# A minibinder at the surface of a glyoxylase-like hydrolase

The target is a glyoxylase-like metal-dependent hydrolase (beta-lactamase superfamily II) from Verrucomicrobiaceae.

Target sequence: MTSPSSTVSLCAVEGIQRFEGGYLLTNSYLIATPTGGHLMIDAPIDADQWLDERGILPGALLLTHQHFDHVMSAAAIAARGVPVYAWNPFARELTLEEVVRQWGMPFDVTPYTVDHPLEGQTTLELEGLNFDLLHVPGHSTDSVVFHLPSHHLMFAGDTLFHGSTGRGDLPGGDMEVLCRGITEKLYPLPENTRVLPGHGGATTIGLERQSNGVVRAPS

Starting binder sequence: MFYQEVKFFVRYFGFRAREEGDEELEESARRLKRLLEEADRRPLSPERRRELDRLFEEFLRLLGRFFPGLPGLPEVIRERYEDAKRVDEFR

Here is the predicted structure of the unmutated complex.
């Protein structure tokens, strides 16, 4: 059992480590690969420094979506030669930094290049791992879930949380679209699939299908 | 995570309160955060839920007094809290 410095950790035996960064406690995940390398999911504040402290240069950075809190370190990580994968190319309007700046939260995303836009793809093979890609818009237009069937888990970003969902009322949001995407694309997955969200603790597809307070499976 | 959005604001302004030396808001944020975390793990008793509501209202009052240049934000935070409460209470 590993001992993290943040709120929640994943067992190192599974080859996945979680970094929770920034004031918004945004999750990122470091995935050990069969090739002996690593892949990184999302890049909140200080994720680049966290990688430095561990002496790790991931082979790719995969972005679940490009809201500011998930990408604050993306430019720094990319500057080290790490290719960036995301559903859409970078665009400042995707970050929503201006919305929160108006609330007195002075976040400013340093631009980066998405080397590998994923829009239109259904699978992605990197370093011996085979992801199924599920586009689940409604929290953001560019939300993509990285489903890893071999590990019985998915990196869901801000689509599905334990007991709730991402919000659908920010620019680019649509709550009806989000709930439909969860019902049609996520809930059919095996019940024991672990959901590794962009915030908070893990859950499973089975638990959320049965008891999620926002979206439940039809009977 | 029922209260994820509310916890965002509470943590951020708790940190800002510490930076500004505002011990009252900082303590309010700390107490509210802990009870929100409890509520995320298990349904609260009626007494603890009344305490959560009271701590939330205190936090908003202090936030508006110490950071008056945040137009509309207290209303947004309240809407998110009430939405989260509805989902939590449905549990």
């Amino acid at each position: 059992m590993t001992s993290p410095s943040s709120t929640v950790s994943l067992c190192a035996v599974e080859g996945i480590q979680r970094f929770e960064g920034g004031y918004l406690l945004t999750n990122s995940y470091l995935i050990a690969t069969p090739t002996g390398g690593h892949l990184m999911i999302d890049a909140p504040i200080d994720a680049d420094q966290w990688l430095d402290e561990r002496g790790i240069l991931p082979g790719a950075l995969l972005l679940t979506h490009q809201h500011f809190d998930h990408v604050m370190s993306a430019a720094a990580i990319a500057a080290r030669g790490v290719p960036v994968y995301a559903w859409n190319p970078f665009a400042r309007e995707l970050t929503l930094e201006e919305v929160v700046r108006q609330w007195g939260m002075p976040f400013d995303v340093t631009p980066y290049t998405v080397d590998h836009p994923l829009e239109g793809q259904t699978t992605l093979e990197l370093e011996g791992l085979n992801f199924d890609l599920l586009h689940v818009p409604g929290h953001s237009t560019d939300s993509v879930v990285f489903h890893l069937p071999s590990h019985h888990l998915m990196f869901a970003g801000d689509t599905l949380f334990h007991g709730s969902t991402g919000r659908g009322d920010l620019p680019g949001g649509d709550m009806e679209v989000l709930c439909r995407g969860i019902t049609e694309k996520l809930y059919p997955l095996p019940e024991n699939t672990r959901v590794l969200p962009g915030h908070g603790g893990a859950t499973t597809i089975g638990l959320e299908r049965q008891s999620n307070g926002v979206v439940r499976a039809p009977s | 995570m029922f209260y994820q959005e509310v916890k965002f604001f509470v943590r951020y302004f708790g940190f800002r309160a510490r930076e500004e030396g505002d011990e009252e808001l900082e303590e309010s944020a700390r107490r509210l955060k802990r009870l929100l975390e409890e509520a995320d793990r298990r349904p609260l008793s009626p007494e603890r839920r009344r305490e959560l509501d009271r701590l939330f209202e205190e936090f908003l009052r202090l936030l508006g007094r110490f950071f008056p240049g945040l137009p509309g934000l207290p209303e947004v935070i309240r809407e998110r809290y009430e939405d989260a409460k509805r989902v939590d209470e449905f549990r």

All structures and binding effects described here are computed predictions, and none has been measured.

## Around the target's Arg167 and Leu24

The first candidate carries E5K. The binder's Glu5, in helix 1, lies against the target's Arg167 and forms a salt bridge with it. The mutation is predicted to impair binding, so the starting design remains the baseline, the best design so far, from which the next candidate is made. The variant cannot be placed reliably on the target, but lysine probably turns an attraction to Arg167 into repulsion.

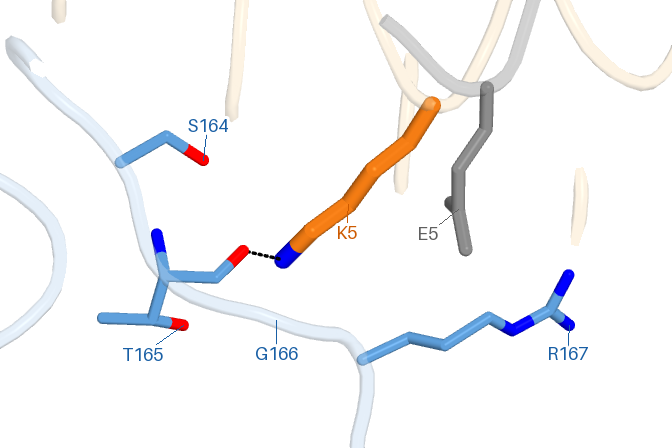
E5K is shown with the old side chain in gray, the new one in orange, and target residues Ser164 to Arg167 in blue. Dashes in these pictures mark polar contacts in a single prediction; the discussion ignores those that don't recur across predictions.

Q4Y replaces a glutamine that touches and hydrogen-bonds to the target's His199. Predicted affinity rises sharply, and this candidate becomes the baseline. The tyrosine gives up the hydrogen bond but stays against His199 and also reaches the target's Leu24 and Phe161. Its ring likely buries nonpolar surface that glutamine leaves uncovered.

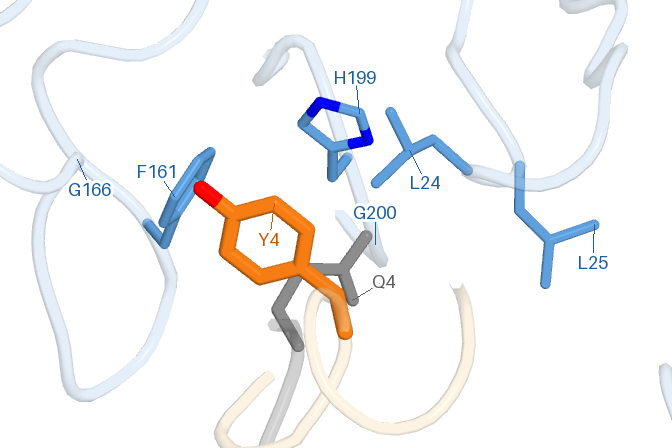
Q4Y is shown with target residues including Leu24, Phe161 and His199.

R80E reverses a charge in helix 4, where the binder's Arg80 forms a salt bridge with the target's Asp169 while touching its like-charged Arg167. Predicted binding is essentially unchanged, and Arg80 stays. Glutamate pairs with Arg167 but sits near Asp169, apparently exchanging one mix of attraction and repulsion for another.

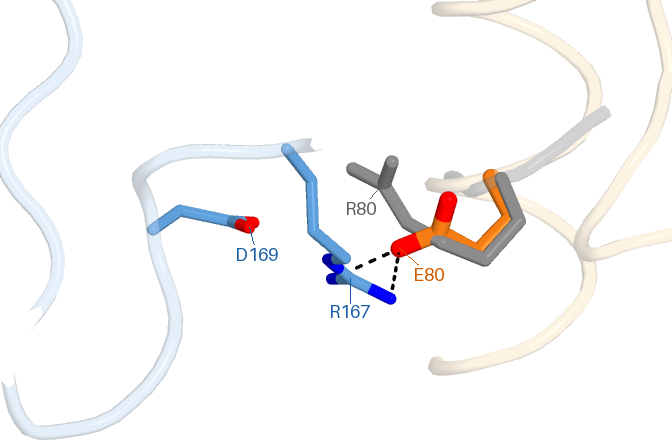
R80E is shown beside the target's Arg167 and Asp169.

F8H alters a helix 1 ring nestled among the target's Tyr23, Leu24, Val100, Met105 and Phe107. The calculation strongly disfavors it, and Phe8 is kept. No dependable pose emerges, though the likely cost is burying a polar ring in hydrophobic surroundings.

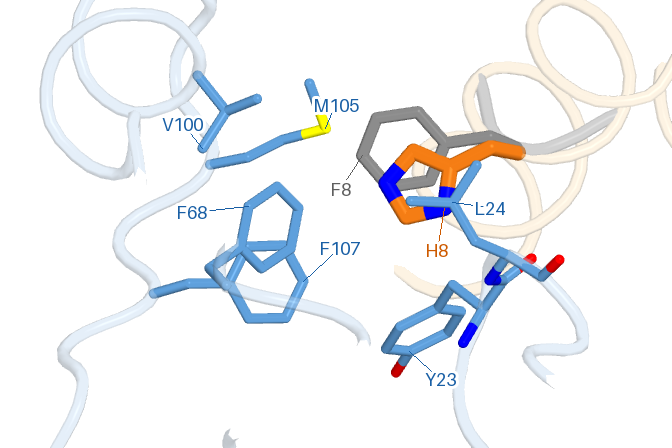
F8H is laid onto the baseline's pose among the target's Tyr23, Leu24, Phe68, Val100, Met105 and Phe107.

E5D shortens the acidic side chain paired with the target's Arg167. Predicted affinity holds steady, and the baseline keeps Glu5. Aspartate preserves the salt bridge, which, taken with E5K, suggests that charge matters more here than length.

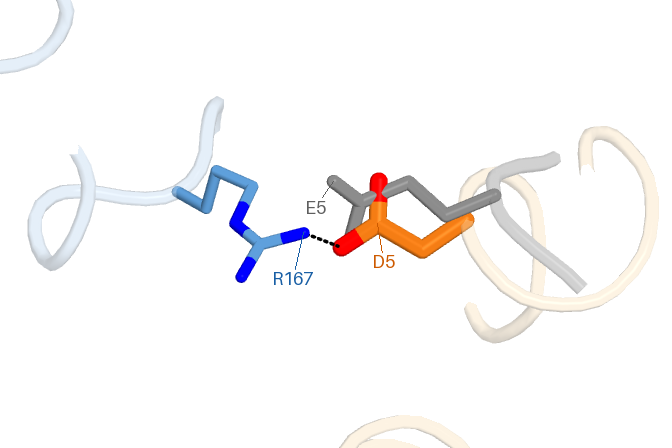
E5D is shown next to the target's Arg167.

## Helix 1, from the target's Tyr23 to its His199

The next candidate combines R11F and Y12F. The binder's Arg11 rests on the target's Tyr23 and Leu25, while its Tyr12 touches the target's Tyr23 and Met105 and hydrogen-bonds to the Gly104 backbone. Predicted affinity falls steeply, and neither mutation is kept. The modelled pose is uncertain. Losing the arginine's polar head or the tyrosine's hydroxyl could matter, but the pair does not separate these effects.

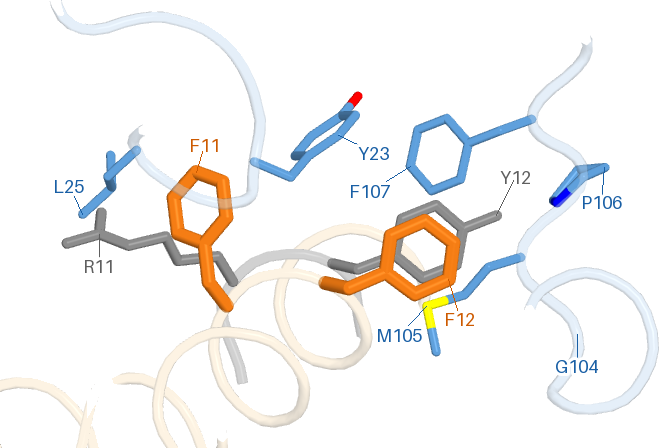
R11F and Y12F are shown with target residues including Tyr23, Leu25, Gly104 and Met105.

R11F now comes with V87N, changing both the arginine at the target's Tyr23 and Leu25 and a helix 4 valine against its Gly213 and Val214. This pair is predicted to impair binding severely and is dropped. Again there is no trustworthy pose. Suspicion falls on the shared R11F, although it is never tested alone and asparagine may itself suit a nonpolar contact poorly.

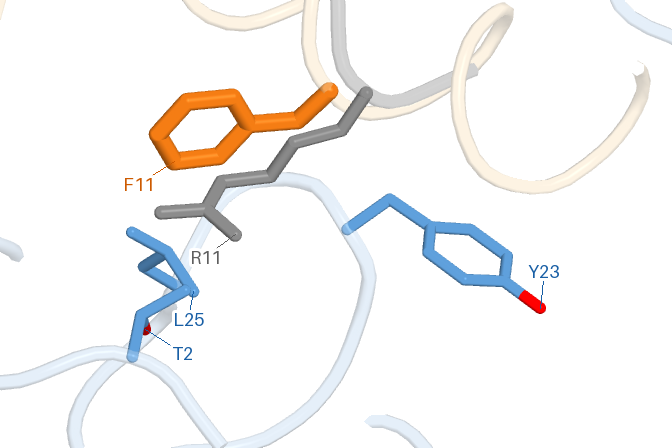
R11F is shown near the target's Thr2, Tyr23 and Leu25.

Y4Q and I77V follow together. The binder's Tyr4 meets the target's Leu24, Phe161 and His199, whereas its Ile77 has no consistent target contact. The calculation disfavors the pair, leaving the baseline intact. Glutamine hydrogen-bonds to His199 and the Leu24 backbone but does not reach Phe161, and the new valine makes no lasting contact. Given the Q4Y result, loss of the ring's packing is the likelier cause, despite the added hydrogen bonds.

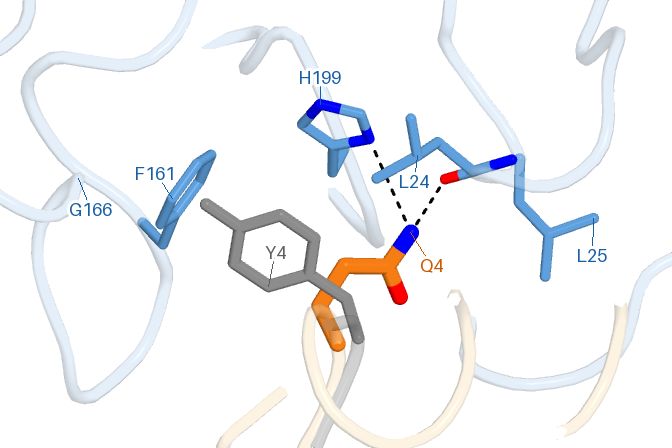
Y4Q is shown with target residues including Leu24, Phe161 and His199.

F15D puts an acid in place of a helix 1 phenylalanine that leans on the target's Tyr23. It is predicted to improve binding greatly and joins Q4Y in the baseline. Aspartate keeps the Tyr23 contact and adds a hydrogen bond to it, while the binder's Arg11 gains hydrogen bonds to the backbone of the target's Gly22 and Tyr23. This polar network plausibly outweighs the hydrogen bonds lost between the binder's Met1 and the target's His162 and Ser164.

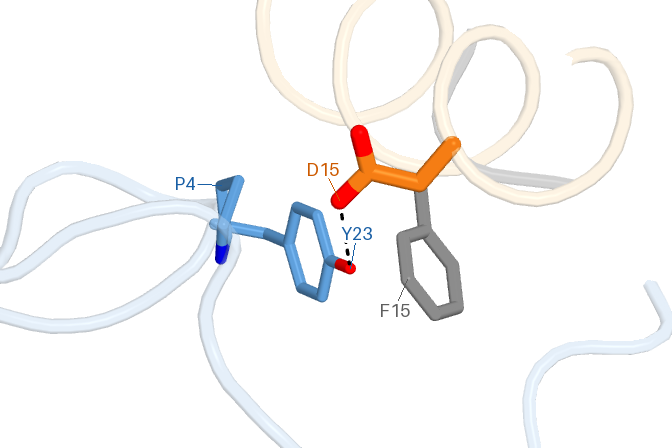
F15D is shown beside the target's Pro4 and Tyr23.

F9V changes a ring lying across the target's Trp103 and Met105. Predicted affinity drops sharply, so Phe9 remains. Valine only grazes Met105 and seems too short to cover this hydrophobic surface.

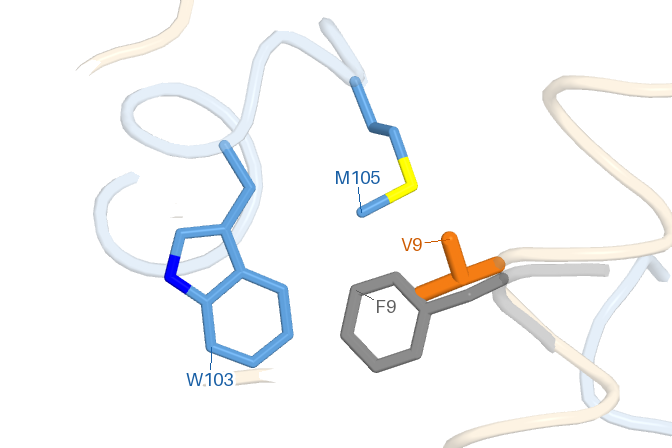
F9V is shown with the target's Trp103 and Met105.

F8M returns to the ring surrounded by the target's Tyr23, Leu24, Val100, Met105 and Phe107. The calculation shows no clear preference, and Phe8 stays. Methionine still reaches Tyr23, Leu24 and Met105, so a flexible nonpolar chain can apparently stand in for the ring.

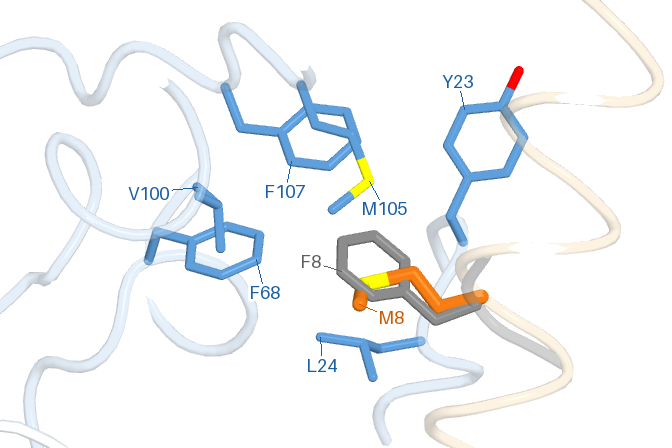
F8M is shown among the target's Tyr23, Leu24, Phe68, Val100, Met105 and Phe107.

Y4M brings methionine to the position contacting the target's Leu24, Phe161 and His199. Predicted affinity falls, and Tyr4 is retained. Methionine touches Leu24 and His199 but, like glutamine, misses Phe161, suggesting that this site rewards the breadth of a ring.

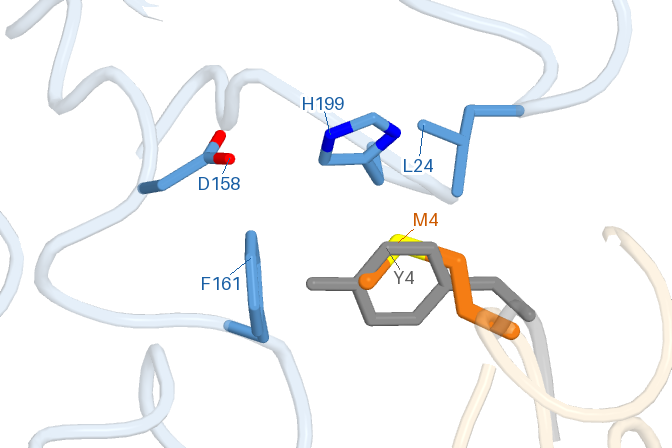
Y4M is shown with the target's Leu24, Asp158, Phe161 and His199.

## The binder's ends and the surface around the target's Trp103

F8L is paired with F90R. The binder's Phe8 occupies the hydrophobic cluster around the target's Leu24, and its Phe90, in helix 4, lies along the target's Asn212, Gly213 and Arg216. The candidate is strongly disfavored by the calculation and set aside. Leucine loses the target's Val100, and arginine trades the ring's contacts for a hydrogen bond to the Gly213 backbone. The binder's Arg11 and Tyr12 also lose hydrogen bonds to the target's Gly22 and Gly104, respectively. Either mutation could be responsible.

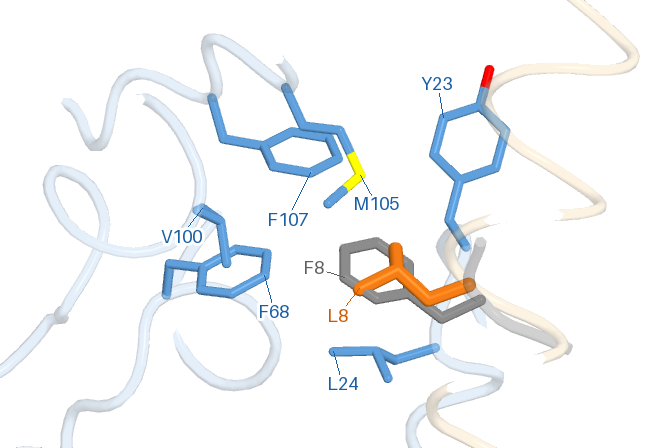
F8L is shown among the target's Tyr23, Leu24, Phe68, Val100, Met105 and Phe107.

F2R changes a residue in the binder's opening loop that touches the target's Gly163. Predicted binding stays about level, and the mutation is not adopted. Arginine merely brushes the target's His162 and Gly163, which suggests that the original ring contributes little.

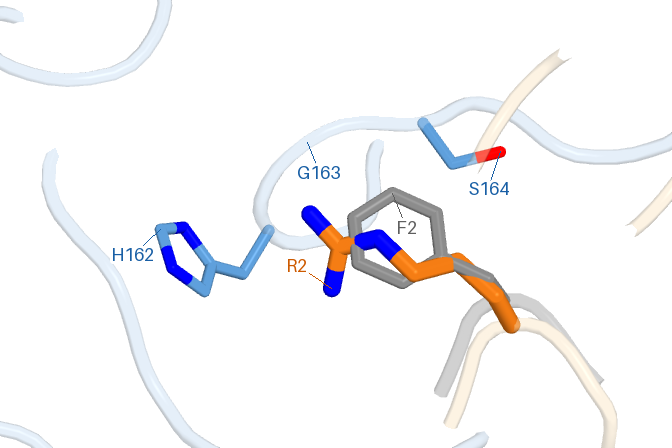
F2R is shown near the target's His162, Gly163 and Ser164.

F67M and R80F come next. The binder's Phe67 is a loop residue without a stable target contact, and its Arg80 sits by the target's Arg167 and Asp169. The calculation favors the pair, and both enter the baseline. Met67 has no persistent target contact either, but Phe80 settles against the target's Trp103 and Arg167, and the binder's Asp83 gains a salt bridge to Arg167. Replacing conflicting charges with packing is a plausible explanation, though neither mutation is isolated.

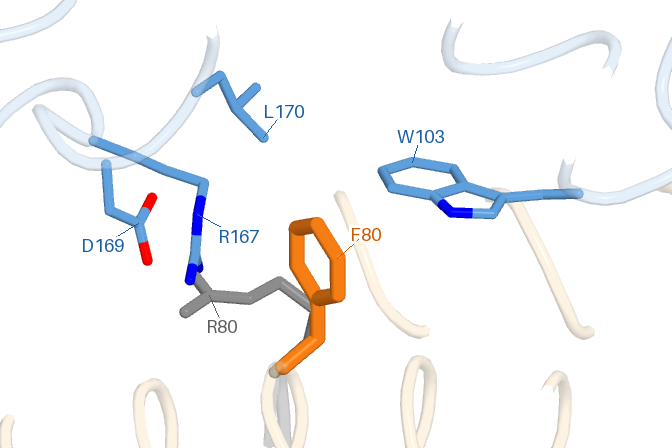
R80F is shown with the target's Trp103, Arg167, Asp169 and Leu170.

F9V is applied to this new baseline, where the binder's Phe9 still covers the target's Trp103 and Met105. It is predicted to impair binding and is not kept. Valine touches Met105 but again misses Trp103, supporting the idea that this position needs reach.

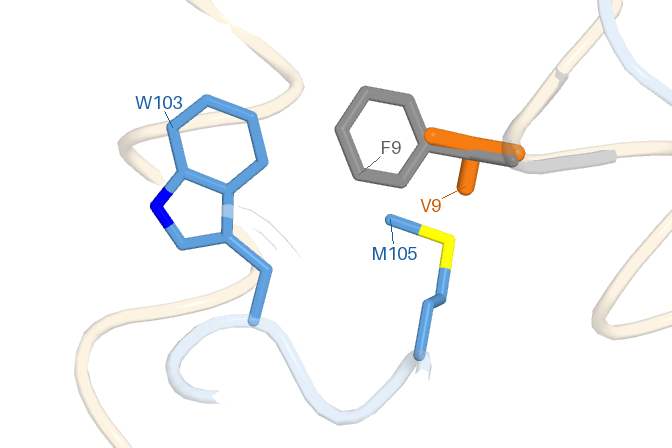
F9V is shown beside the target's Trp103 and Met105.

F90R alone replaces the ring along the target's Asn212, Gly213 and Arg216. Predicted affinity scarcely moves, and Phe90 stays. Arginine contacts Gly213 and hydrogen-bonds to its backbone, perhaps compensating for the ring. This points toward F8L in the earlier pair, although the baselines differ. Leucine's branched shape might fit poorly, but its direct contacts do not explain the result, since methionine also loses the target's Val100.

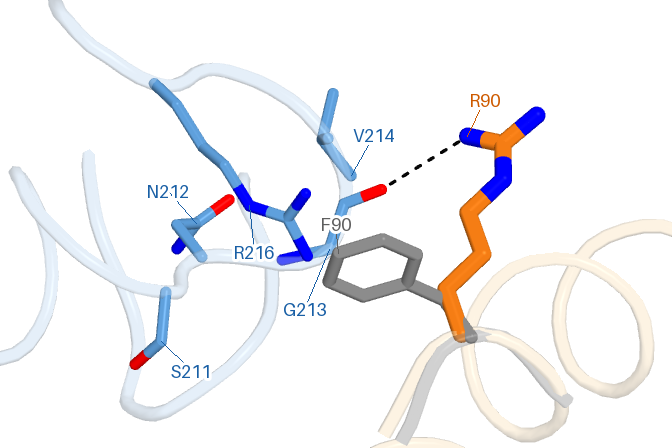
F90R is shown with the target's Ser211 to Val214 and Arg216.

## The whole interface

The best design overall carries Q4Y, F15D, F67M and R80F. It has a confidently modelled interface and is predicted to bind far better than the starting design.

Final binder sequence: MFYYEVKFFVRYFGDRAREEGDEELEESARRLKRLLEEADRRPLSPERRRELDRLFEEFLRLLGRFMPGLPGLPEVIREFYEDAKRVDEFR

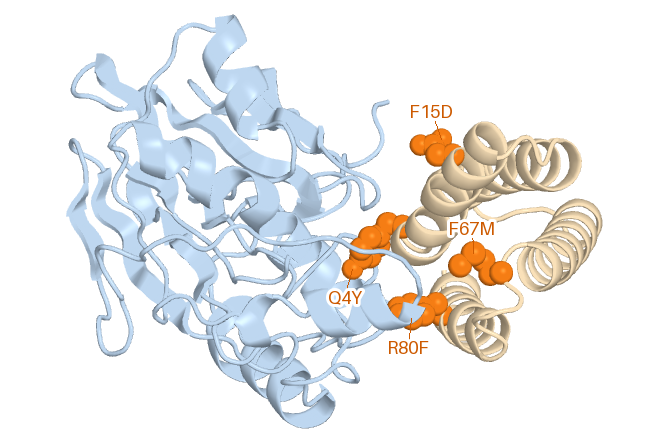
The final complex is shown with the target in pale blue, the binder in pale orange, and side chains that differ from the start as orange spheres.

The predictions favor a binder whose helix 1 presents large side chains to the target's hydrophobic patches. They prefer tyrosine at position 4 against the target's Leu24, Phe161 and His199, phenylalanine or methionine at 8 against its Tyr23, Leu24 and Met105, and phenylalanine at 9 against its Trp103 and Met105.

Around this core, they favor matched polar partners: an acid at binder position 5 for the target's Arg167, and aspartate at 15, probably together with the binder's Arg11 and Tyr12, for the target's Tyr23 region. In helix 4, phenylalanine at 80 is favored, at least alongside methionine at 67. Binder positions 2 and 90 tolerate arginine without predicted gain.

The calculations argue against lysine at binder position 5, glutamine or methionine at 4, histidine at 8 and valine at 9. With less certainty, because the evidence comes from paired mutations, they also discourage leucine at 8 and phenylalanine at 11.